Interviewer: The target is a YqgE/AlgH family protein from a Rhodothermaceae bacterium.

Target sequence: MTANSFSSIGPGDLLVAPPNQISPPFDRTIVVICMHDLEGSLGFVINRKHHFKLGSLIACDFPHQGVYFGGPVEENSLACLHQQGSSVQGEIPFSDELSLNLDVGAVLGALGDKILKPRQVRFFTGYSGWSPGQLEEEIKAGAWFVTRGNEELVLHSKPDTLWRTVLRKMGGEYALVANFPEDPILN

Starting minibinder: MAIGESSIEDALRIFLMMVRAALKEFRKNKDITIEEAYKHLKNALPFDTDHYDEYMKIIDDELEKYKKE

Computed backbone of the complex, before any changes:
């Protein structure tokens, strides 16, 4: 048992909602943590894709880019997670591979200049947030499983299979949990 | 709080965290001007917010501290 992973949750880690226990909007979610400090925590749900595309929200040169639900906090905000790169203004690195960027315009510029490719960016409405100490308490209470994230899981995954994919990669008893059926009444 | 609840106080606190993180990164880049930093932070505002003045106060206050550091 690697208890240290729960006590040292931080940027780049994933929260995994256990099956059939959490109410919307976090039921069966995967959340990537982007900030975790004495003021609280910030993350994004990465496996809830909106039915609409970026062009429905803003006029831009990449209107078919998908948009994800990042969380219930400030649902009218728009932010990006993208591959870490030295030329993208406004990036806030949070792991070896990944950056947060609040300036969608800068990221669209980077796409237009081919500094970023479309596969290297995901756009999010809203975000997930925790008060100081709250995330640690939720993990201790069993509200979240924890594992390490990476670029593939955060930027390249299929949202409708990610929850099961992550649990299977965690192995052992987590892989058994991955086979739990969804409760259609709760959907 | 993160479990399906949000308030303007939570949103503003998290926005402050993000603004501070962005400014910390801007300090590392000698080519970023104050005007560019301001534009970047302003572009992070939520659409059609009823709290524009509160979000702008965070940006203005943090940018003033940034200029003095």

Designer: Every structure and outcome here is a computed prediction, not an assay result.

Interviewer: Is binding gained or reduced with Ile3→Leu + Met18→Gln + Phe47→Tyr?

Designer: Sharply reduced, the predictions say, with no reliable pose. In the starting binder, first-helix Met18 lies against the target's Met35, Leu42, Leu102 and Tyr127, loop residue Phe47 meets target Ile58 and Asn76, and Ile3 hardly engages. A polar amide may suit that greasy patch poorly, but the three effects can't be separated.

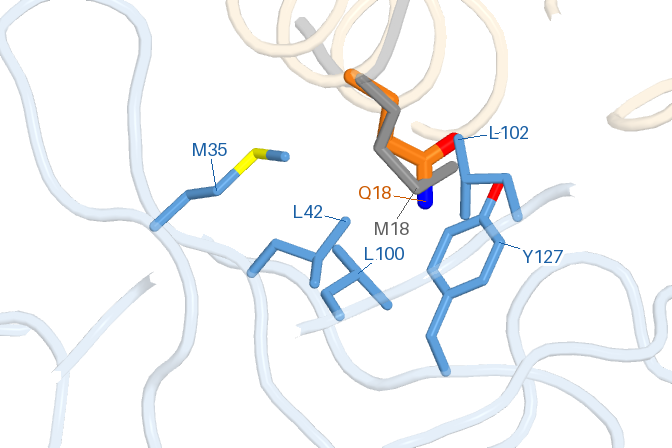
Met18→Gln near target Met35, Leu42, Leu102 and Tyr127, with the old side chain gray, the new orange and target residues blue. These views use one predicted model apiece and draw its polar contacts as dashes; some don't hold up in repeat predictions, and the text doesn't count them.

Interviewer: Does Phe15→His + Phe26→Ile + Thr49→Trp enhance affinity over the incumbent, our best design so far?

Designer: No, predicted affinity is greatly diminished. None of the new side chains holds a contact, whereas the binder's Phe26 rests on target Gly90. Binder Phe47 also loses its backbone hydrogen bond to target Asn76, and binder Asp48 approaches the like-charged target Glu74, suggesting an unsettled loop.

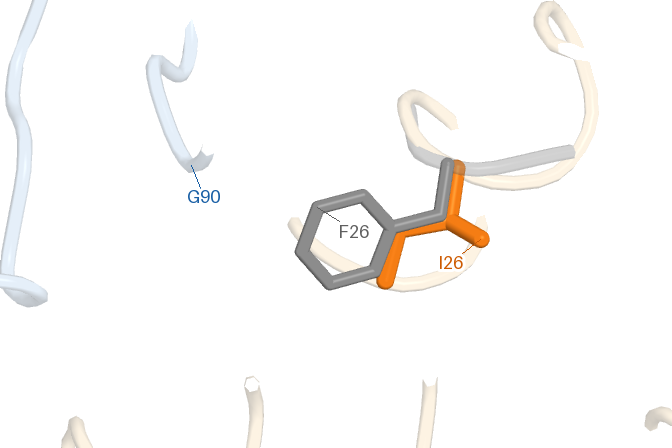
Phe26→Ile beside target Gly90.

Interviewer: Rate Arg13→Thr + Asn43→His + Ala44→Ile as positive, negative or null.

Designer: Strongly negative, most likely. First-helix Arg13 hydrogen-bonds to the backbone of target Glu39 and Trp130, while the shorter threonine only grazes Glu39. The second-helix replacements keep their target partners, Asp103 and Leu102. Binder Met18 and Ala22 lose some packing too, so the damage may be spread out.

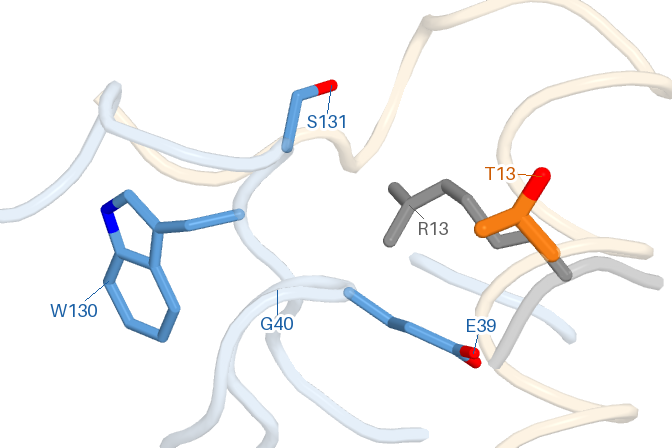
Arg13→Thr with target Glu39, Gly40, Trp130 and Ser131.

Interviewer: Say we introduce Met1→Thr + Met17→Asn + Ala44→Glu. Gain, loss or no real change?

Designer: A large predicted loss, leaving no trustworthy pose. First-helix Met17 covers target Met35 and Glu39 through Ser41, and Ala44 sits against target Leu102. Putting polar or charged groups at those contacts plausibly costs hydration without repaying it.

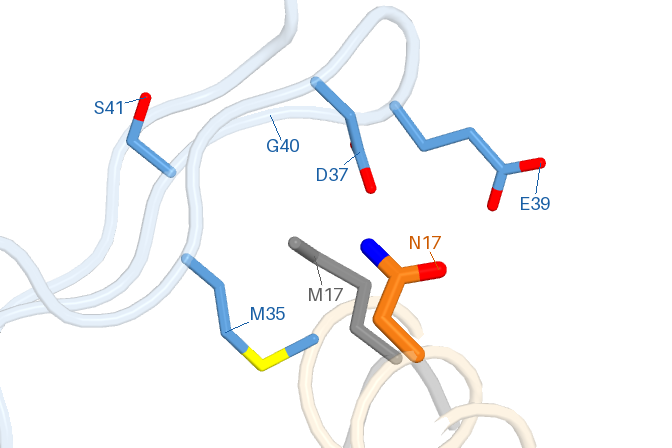
Met17→Asn by target Met35, Asp37, Glu39, Gly40 and Ser41.

Interviewer: How does Ile3→Pro + Met17→Phe + Ala22→Gln affect the bound state?

Designer: It is stabilised in the model, and this becomes the incumbent. Pro3, in the opening loop, packs against target Phe26, Trp130 and Glu138. Phe17 keeps methionine's partners and adds target Asp37, its flat ring perhaps suiting the surface over Gly40. Gln22 retains target Ile92 and hydrogen-bonds to the backbone of Gly90. Any of these could outweigh binder Arg13 losing its backbone bonds.

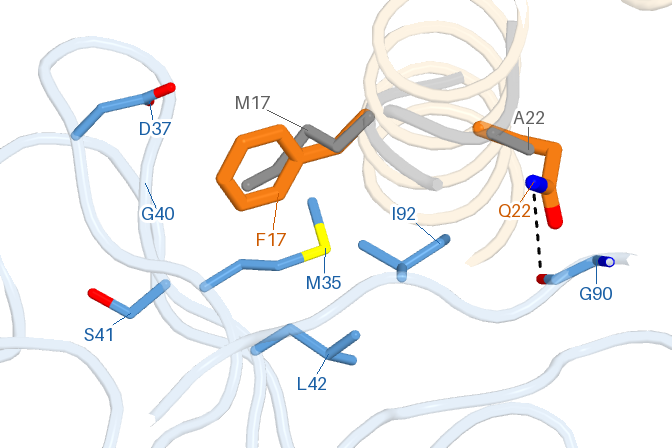
Met17→Phe and Ala22→Gln with target Met35, Asp37, Gly40, Gly90 and Ile92.

Interviewer: Do we gain binding with Met1→Leu + Phe17→Lys + Glu25→Phe?

Designer: Predicted binding drops steeply, and no dependable pose emerges. Lysine trades the ring's broad contact for a charge, which the target's nearby Asp37 and Glu39 apparently don't rescue. Removing binder Glu25, which leans on target Ile92 and Pro93, may also matter.

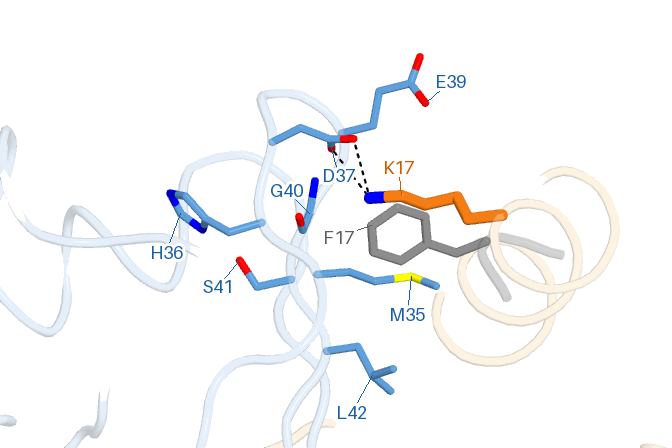
Phe17→Lys among target Met35, Asp37, Glu39, Gly40 and Ser41.

Interviewer: Does the Phe17→Ile + Ala21→Arg + Tyr55→Leu variant show enhanced affinity?

Designer: No, predicted affinity is comparable, so the incumbent stays. Ile17 reaches only target Glu39 and Gly40, and third-helix Leu55 can't make tyrosine's hydrogen bond to target Glu74. But Arg21 extends beyond target Met35 to Ile92 and bonds to Pro93's backbone. Gains and losses may cancel.

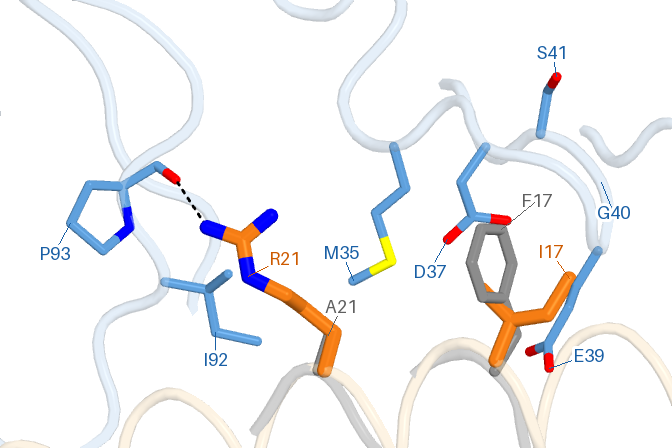
Phe17→Ile and Ala21→Arg with target Met35, Glu39, Gly40, Ile92 and Pro93.

Interviewer: How would you rate Ile14→Glu + Ala21→Arg + Ala44→Glu?

Designer: Very negative, in all likelihood, with no credible pose. Arg21 is tolerated in the previous round, so suspicion falls on the glutamates. One replaces first-helix Ile14 against target Val73, Tyr127 and Gly129, and the other faces target Leu102. Both would put a charge on largely nonpolar surface.

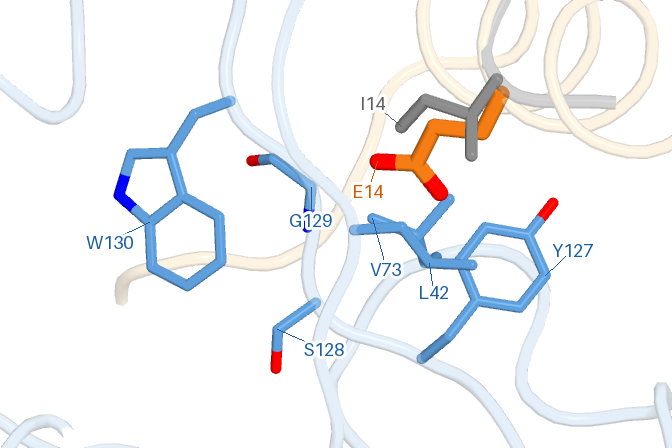
Ile14→Glu, laid onto the earlier design's pose, near target Leu42, Val73, Tyr127 and Gly129.

Interviewer: Suppose we make Ala2→Val + Asp48→Pro + Tyr55→Arg. Gain or loss?

Designer: A predicted loss. Arg55 turns a hydrogen bond with target Glu74 into a salt bridge, Val2 finds target Phe26, and Pro48 meets target Asn76. However, binder Pro46 and Phe47 slip off target Glu74 and Leu78, respectively. Proline may constrain that loop awkwardly, though the contacts don't settle it.

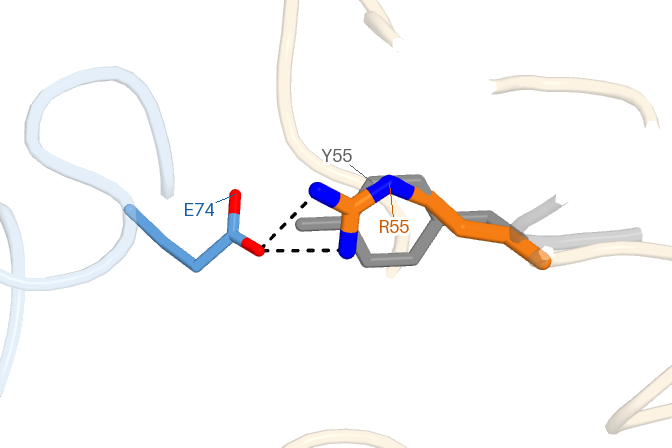
Tyr55→Arg beside target Glu74.

Interviewer: What does Ile14→Pro + Glu25→Arg + Lys30→Ile do to the bound state?

Designer: It is severely destabilised in the prediction, with no convincing pose. Proline lacks a backbone amide hydrogen and probably disrupts the first helix where it meets target Tyr127. Arg25 also reverses a charge beside target Ile92, while binder Lys30 has no steady contact to lose.

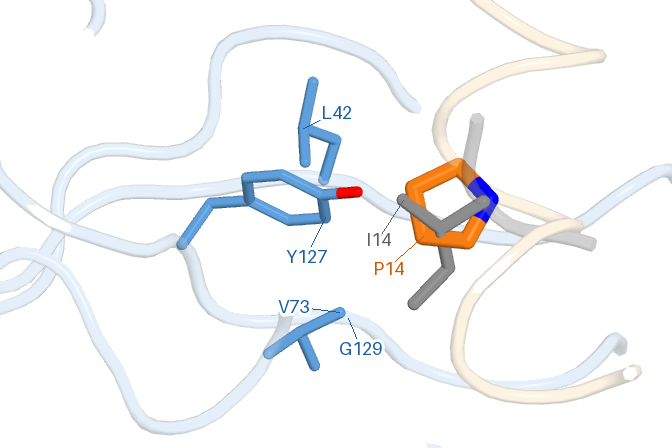
Ile14→Pro near target Leu42, Val73, Tyr127 and Gly129.

Interviewer: Is binding gained or reduced with Gly4→Lys + His40→Leu + Pro46→Tyr?

Designer: Much reduced, as modelled. Second-helix His40 hydrogen-bonds to target Gln89 and Asp103, which leucine cannot do. Pro46 nestles against target Glu74, Asn76 and Ser77, whereas Tyr46 holds no contact, and nor does Lys4. Binder Phe47 loses its backbone pairing too, so proline may help shape this loop.

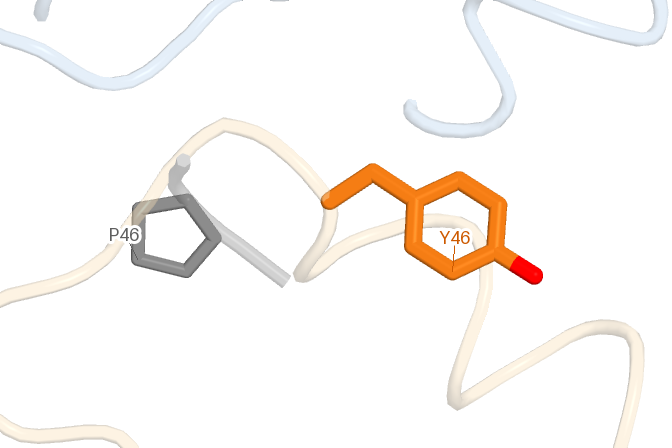
Pro46→Tyr, with the old binder laid onto the new pose and no target residue close enough to draw.

Interviewer: Does Ser6→Tyr + Asn43→His + Phe47→Asn improve on the incumbent?

Designer: No, computed affinity is far lower. Tyr6, in the opening loop, adds hydrogen bonds to the backbone of target Pro72 and Glu74. But His43 lacks asparagine's bond to target Asp103, and Asn47 gives up the ring's packing on target Ile58 and Leu78. New polar contacts seemingly don't cover those losses.

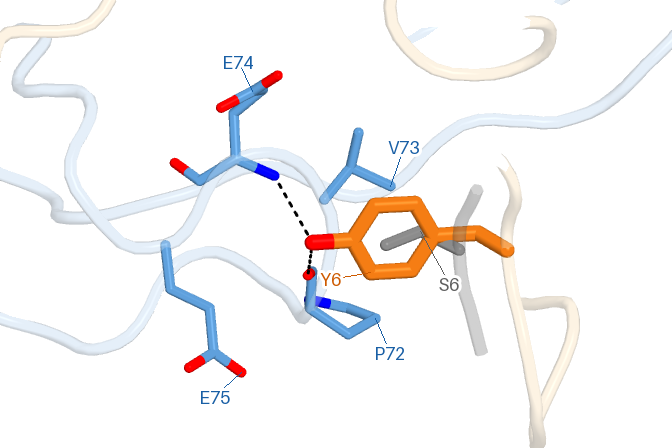
Ser6→Tyr with target Pro72, Val73, Glu74 and Glu75.

Interviewer: Positive, negative or null for Ala11→Ile + Ile14→Val + Glu25→Asn?

Designer: Most likely heavily negative, and no pose is reliable. Ile11 adds branched bulk beside target Glu74, Val14 offers target Tyr127 less surface, and Asn25 shortens the reach toward target Ile92. All three also favor helix less than their predecessors, which might contribute.

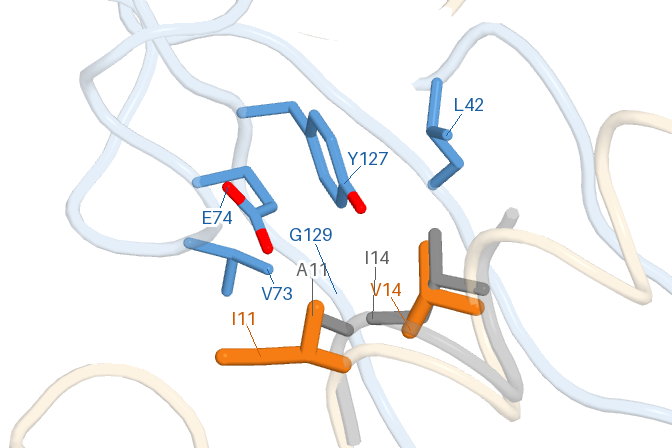
Ile14→Val and Ala11→Ile near target Leu42, Val73, Glu74 and Tyr127.

Interviewer: Say we try Pro3→Phe + Phe17→Met + Met18→Gln. Any change in binding?

Designer: A loss is predicted. Phe3 exchanges target Trp130 and Glu138 for Val45, Pro72 and Trp144. Met17 drops target Asp37, and Gln18 gains target Met35 but loses Tyr127. Binder Arg13 regains its backbone bonds, so these seem less decisive than the nonpolar fit.

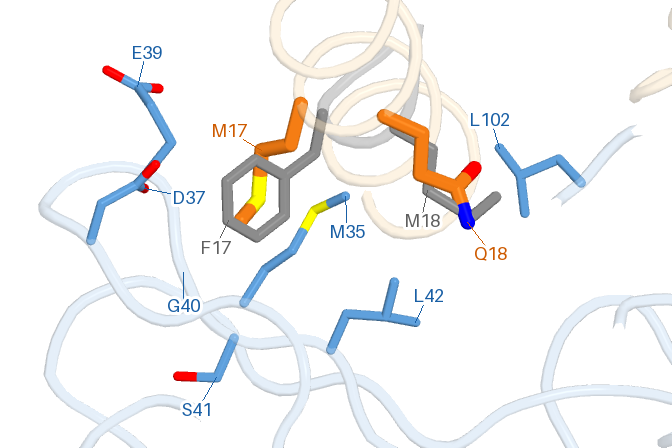
Phe17→Met and Met18→Gln with target Met35, Asp37, Leu42 and Leu102.

Interviewer: How would you characterise the impact of Ala21→Asn + Gln22→Met + Asp48→Glu?

Designer: The modelled bound state is essentially unaltered, and we keep the incumbent. Asn21 still touches target Met35. Met22 swaps the hydrogen bond to target Gly90 for packing on Leu102, and Glu48 makes a backbone hydrogen bond to target Asn76. These positions appear accommodating.

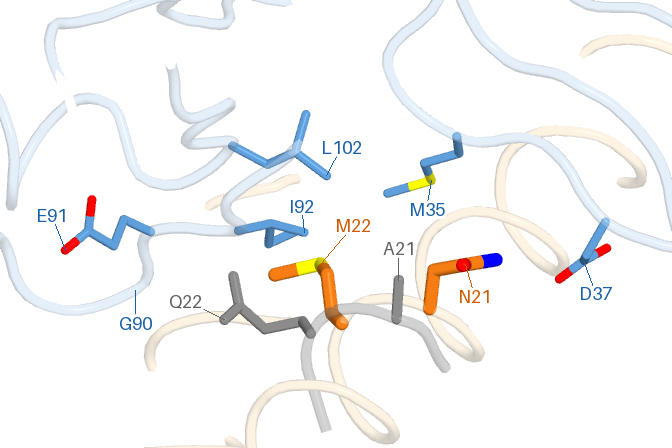
Gln22→Met and Ala21→Asn with target Met35, Gly90, Ile92 and Leu102.

Interviewer: Is binding gained or reduced with Ala2→Leu + Gly4→Ala + Ala11→Lys?

Designer: Gained, by prediction, and all three carry forward. Where Ala2 has no steady contact, Leu2 packs on target Gly129 and Trp130 and pairs backbones with Gly129. Ala4 meets target Pro72, and first-helix Lys11 forms a salt bridge with target Glu74. Binder Met1 now settles among target Phe26, Pro72 and Trp130. A better anchored N-terminus and the charge pairing could both help.

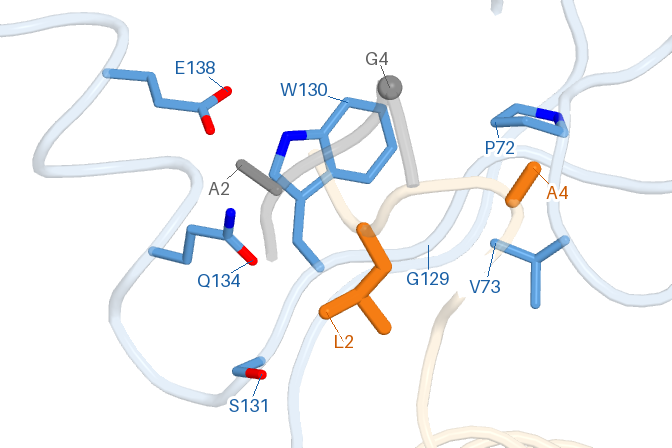
Ala2→Leu and Gly4→Ala with target Pro72, Gly129 and Trp130.

Interviewer: Does Met1→Tyr + Leu2→Asn + Asn43→Arg enhance affinity further?

Designer: No, it is predicted to be diminished. Tyr1 merely brushes target Ser23 and Phe26, abandoning methionine's aromatic surroundings, and Asn2 loses leucine's contacts. Arg43 gains a salt bridge to target Asp103, apparently too little to offset the loosened terminus.

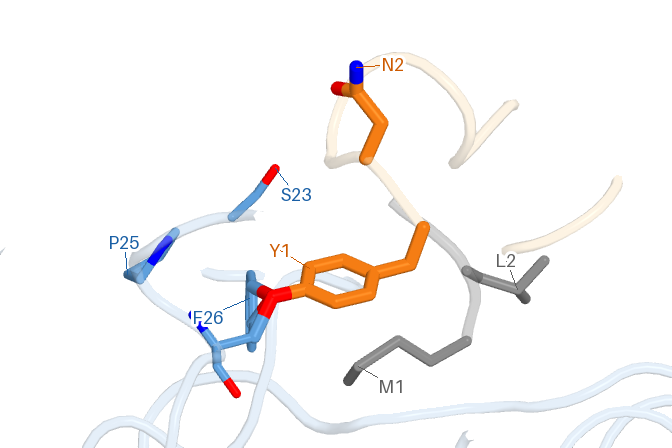
Met1→Tyr and Leu2→Asn, with the old binder laid onto the new pose, near target Ser23, Pro25 and Phe26.

Interviewer: Rate Glu5→Asp + Asp31→Asn + Phe47→Tyr for affinity.

Designer: Null, most likely, so the incumbent stands. Binder positions 5 and 31 make no steady target contact before or after. Tyr47 keeps the backbone pairing with target Asn76 but leaves Ile58 and Leu78, and binder Lys11 loses its salt bridge. The contacts don't explain why this costs so little.

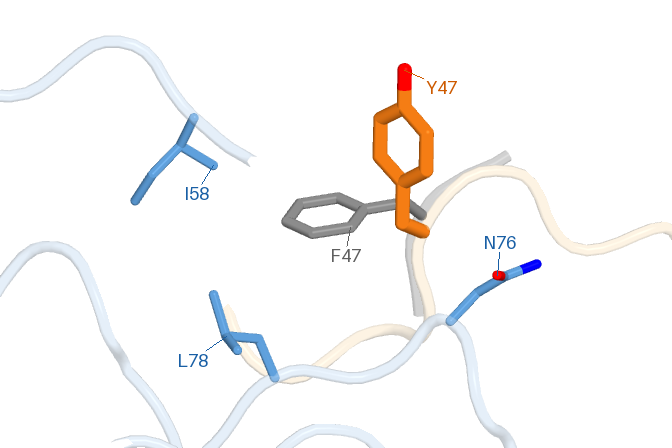
Phe47→Tyr with target Ile58, Asn76 and Leu78.

Interviewer: Which design comes out best overall?

Designer: The one carrying Ala2→Leu + Ile3→Pro + Gly4→Ala + Ala11→Lys + Met17→Phe + Ala22→Gln. It is predicted to bind better than the start, with a confidently modelled interface.

Its sequence is: MLPAESSIEDKLRIFLFMVRAQLKEFRKNKDITIEEAYKHLKNALPFDTDHYDEYMKIIDDELEKYKKE

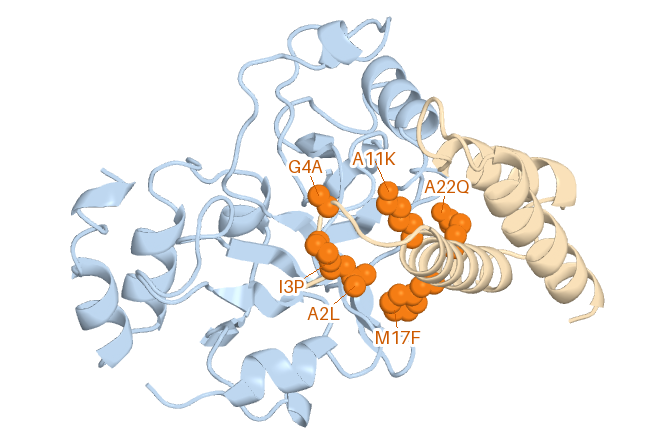
The whole final complex, target pale blue and binder pale orange, with side chains that differ from the start as orange spheres.

Interviewer: What does this target want from a binder?

Designer: The predictions favor a nonpolar face on the first helix: Ile14 against target Tyr127, Phe17 across Met35 and Gly40, and Met18 by Leu42 and Leu102. They favor Met1 and Leu2 tucked around target Trp130, and binder Pro46 followed by an aromatic residue pairing backbones with target Asn76. Nonpolar Ala44 suits target Leu102.

Around these, they favor polar partners: binder His40 and Asn43 for target Asp103, Lys11 and Tyr55 for target Glu74, and Arg13 reaching toward target Glu39. Binder positions 21 and 22 allow variety.

Since replacements come in groups, individual effects remain inferences. Still, the predictions discourage charged or polar side chains at binder positions 14, 17, 18 and 44, proline within the first helix, and giving up packing for an extra salt bridge or hydrogen bond.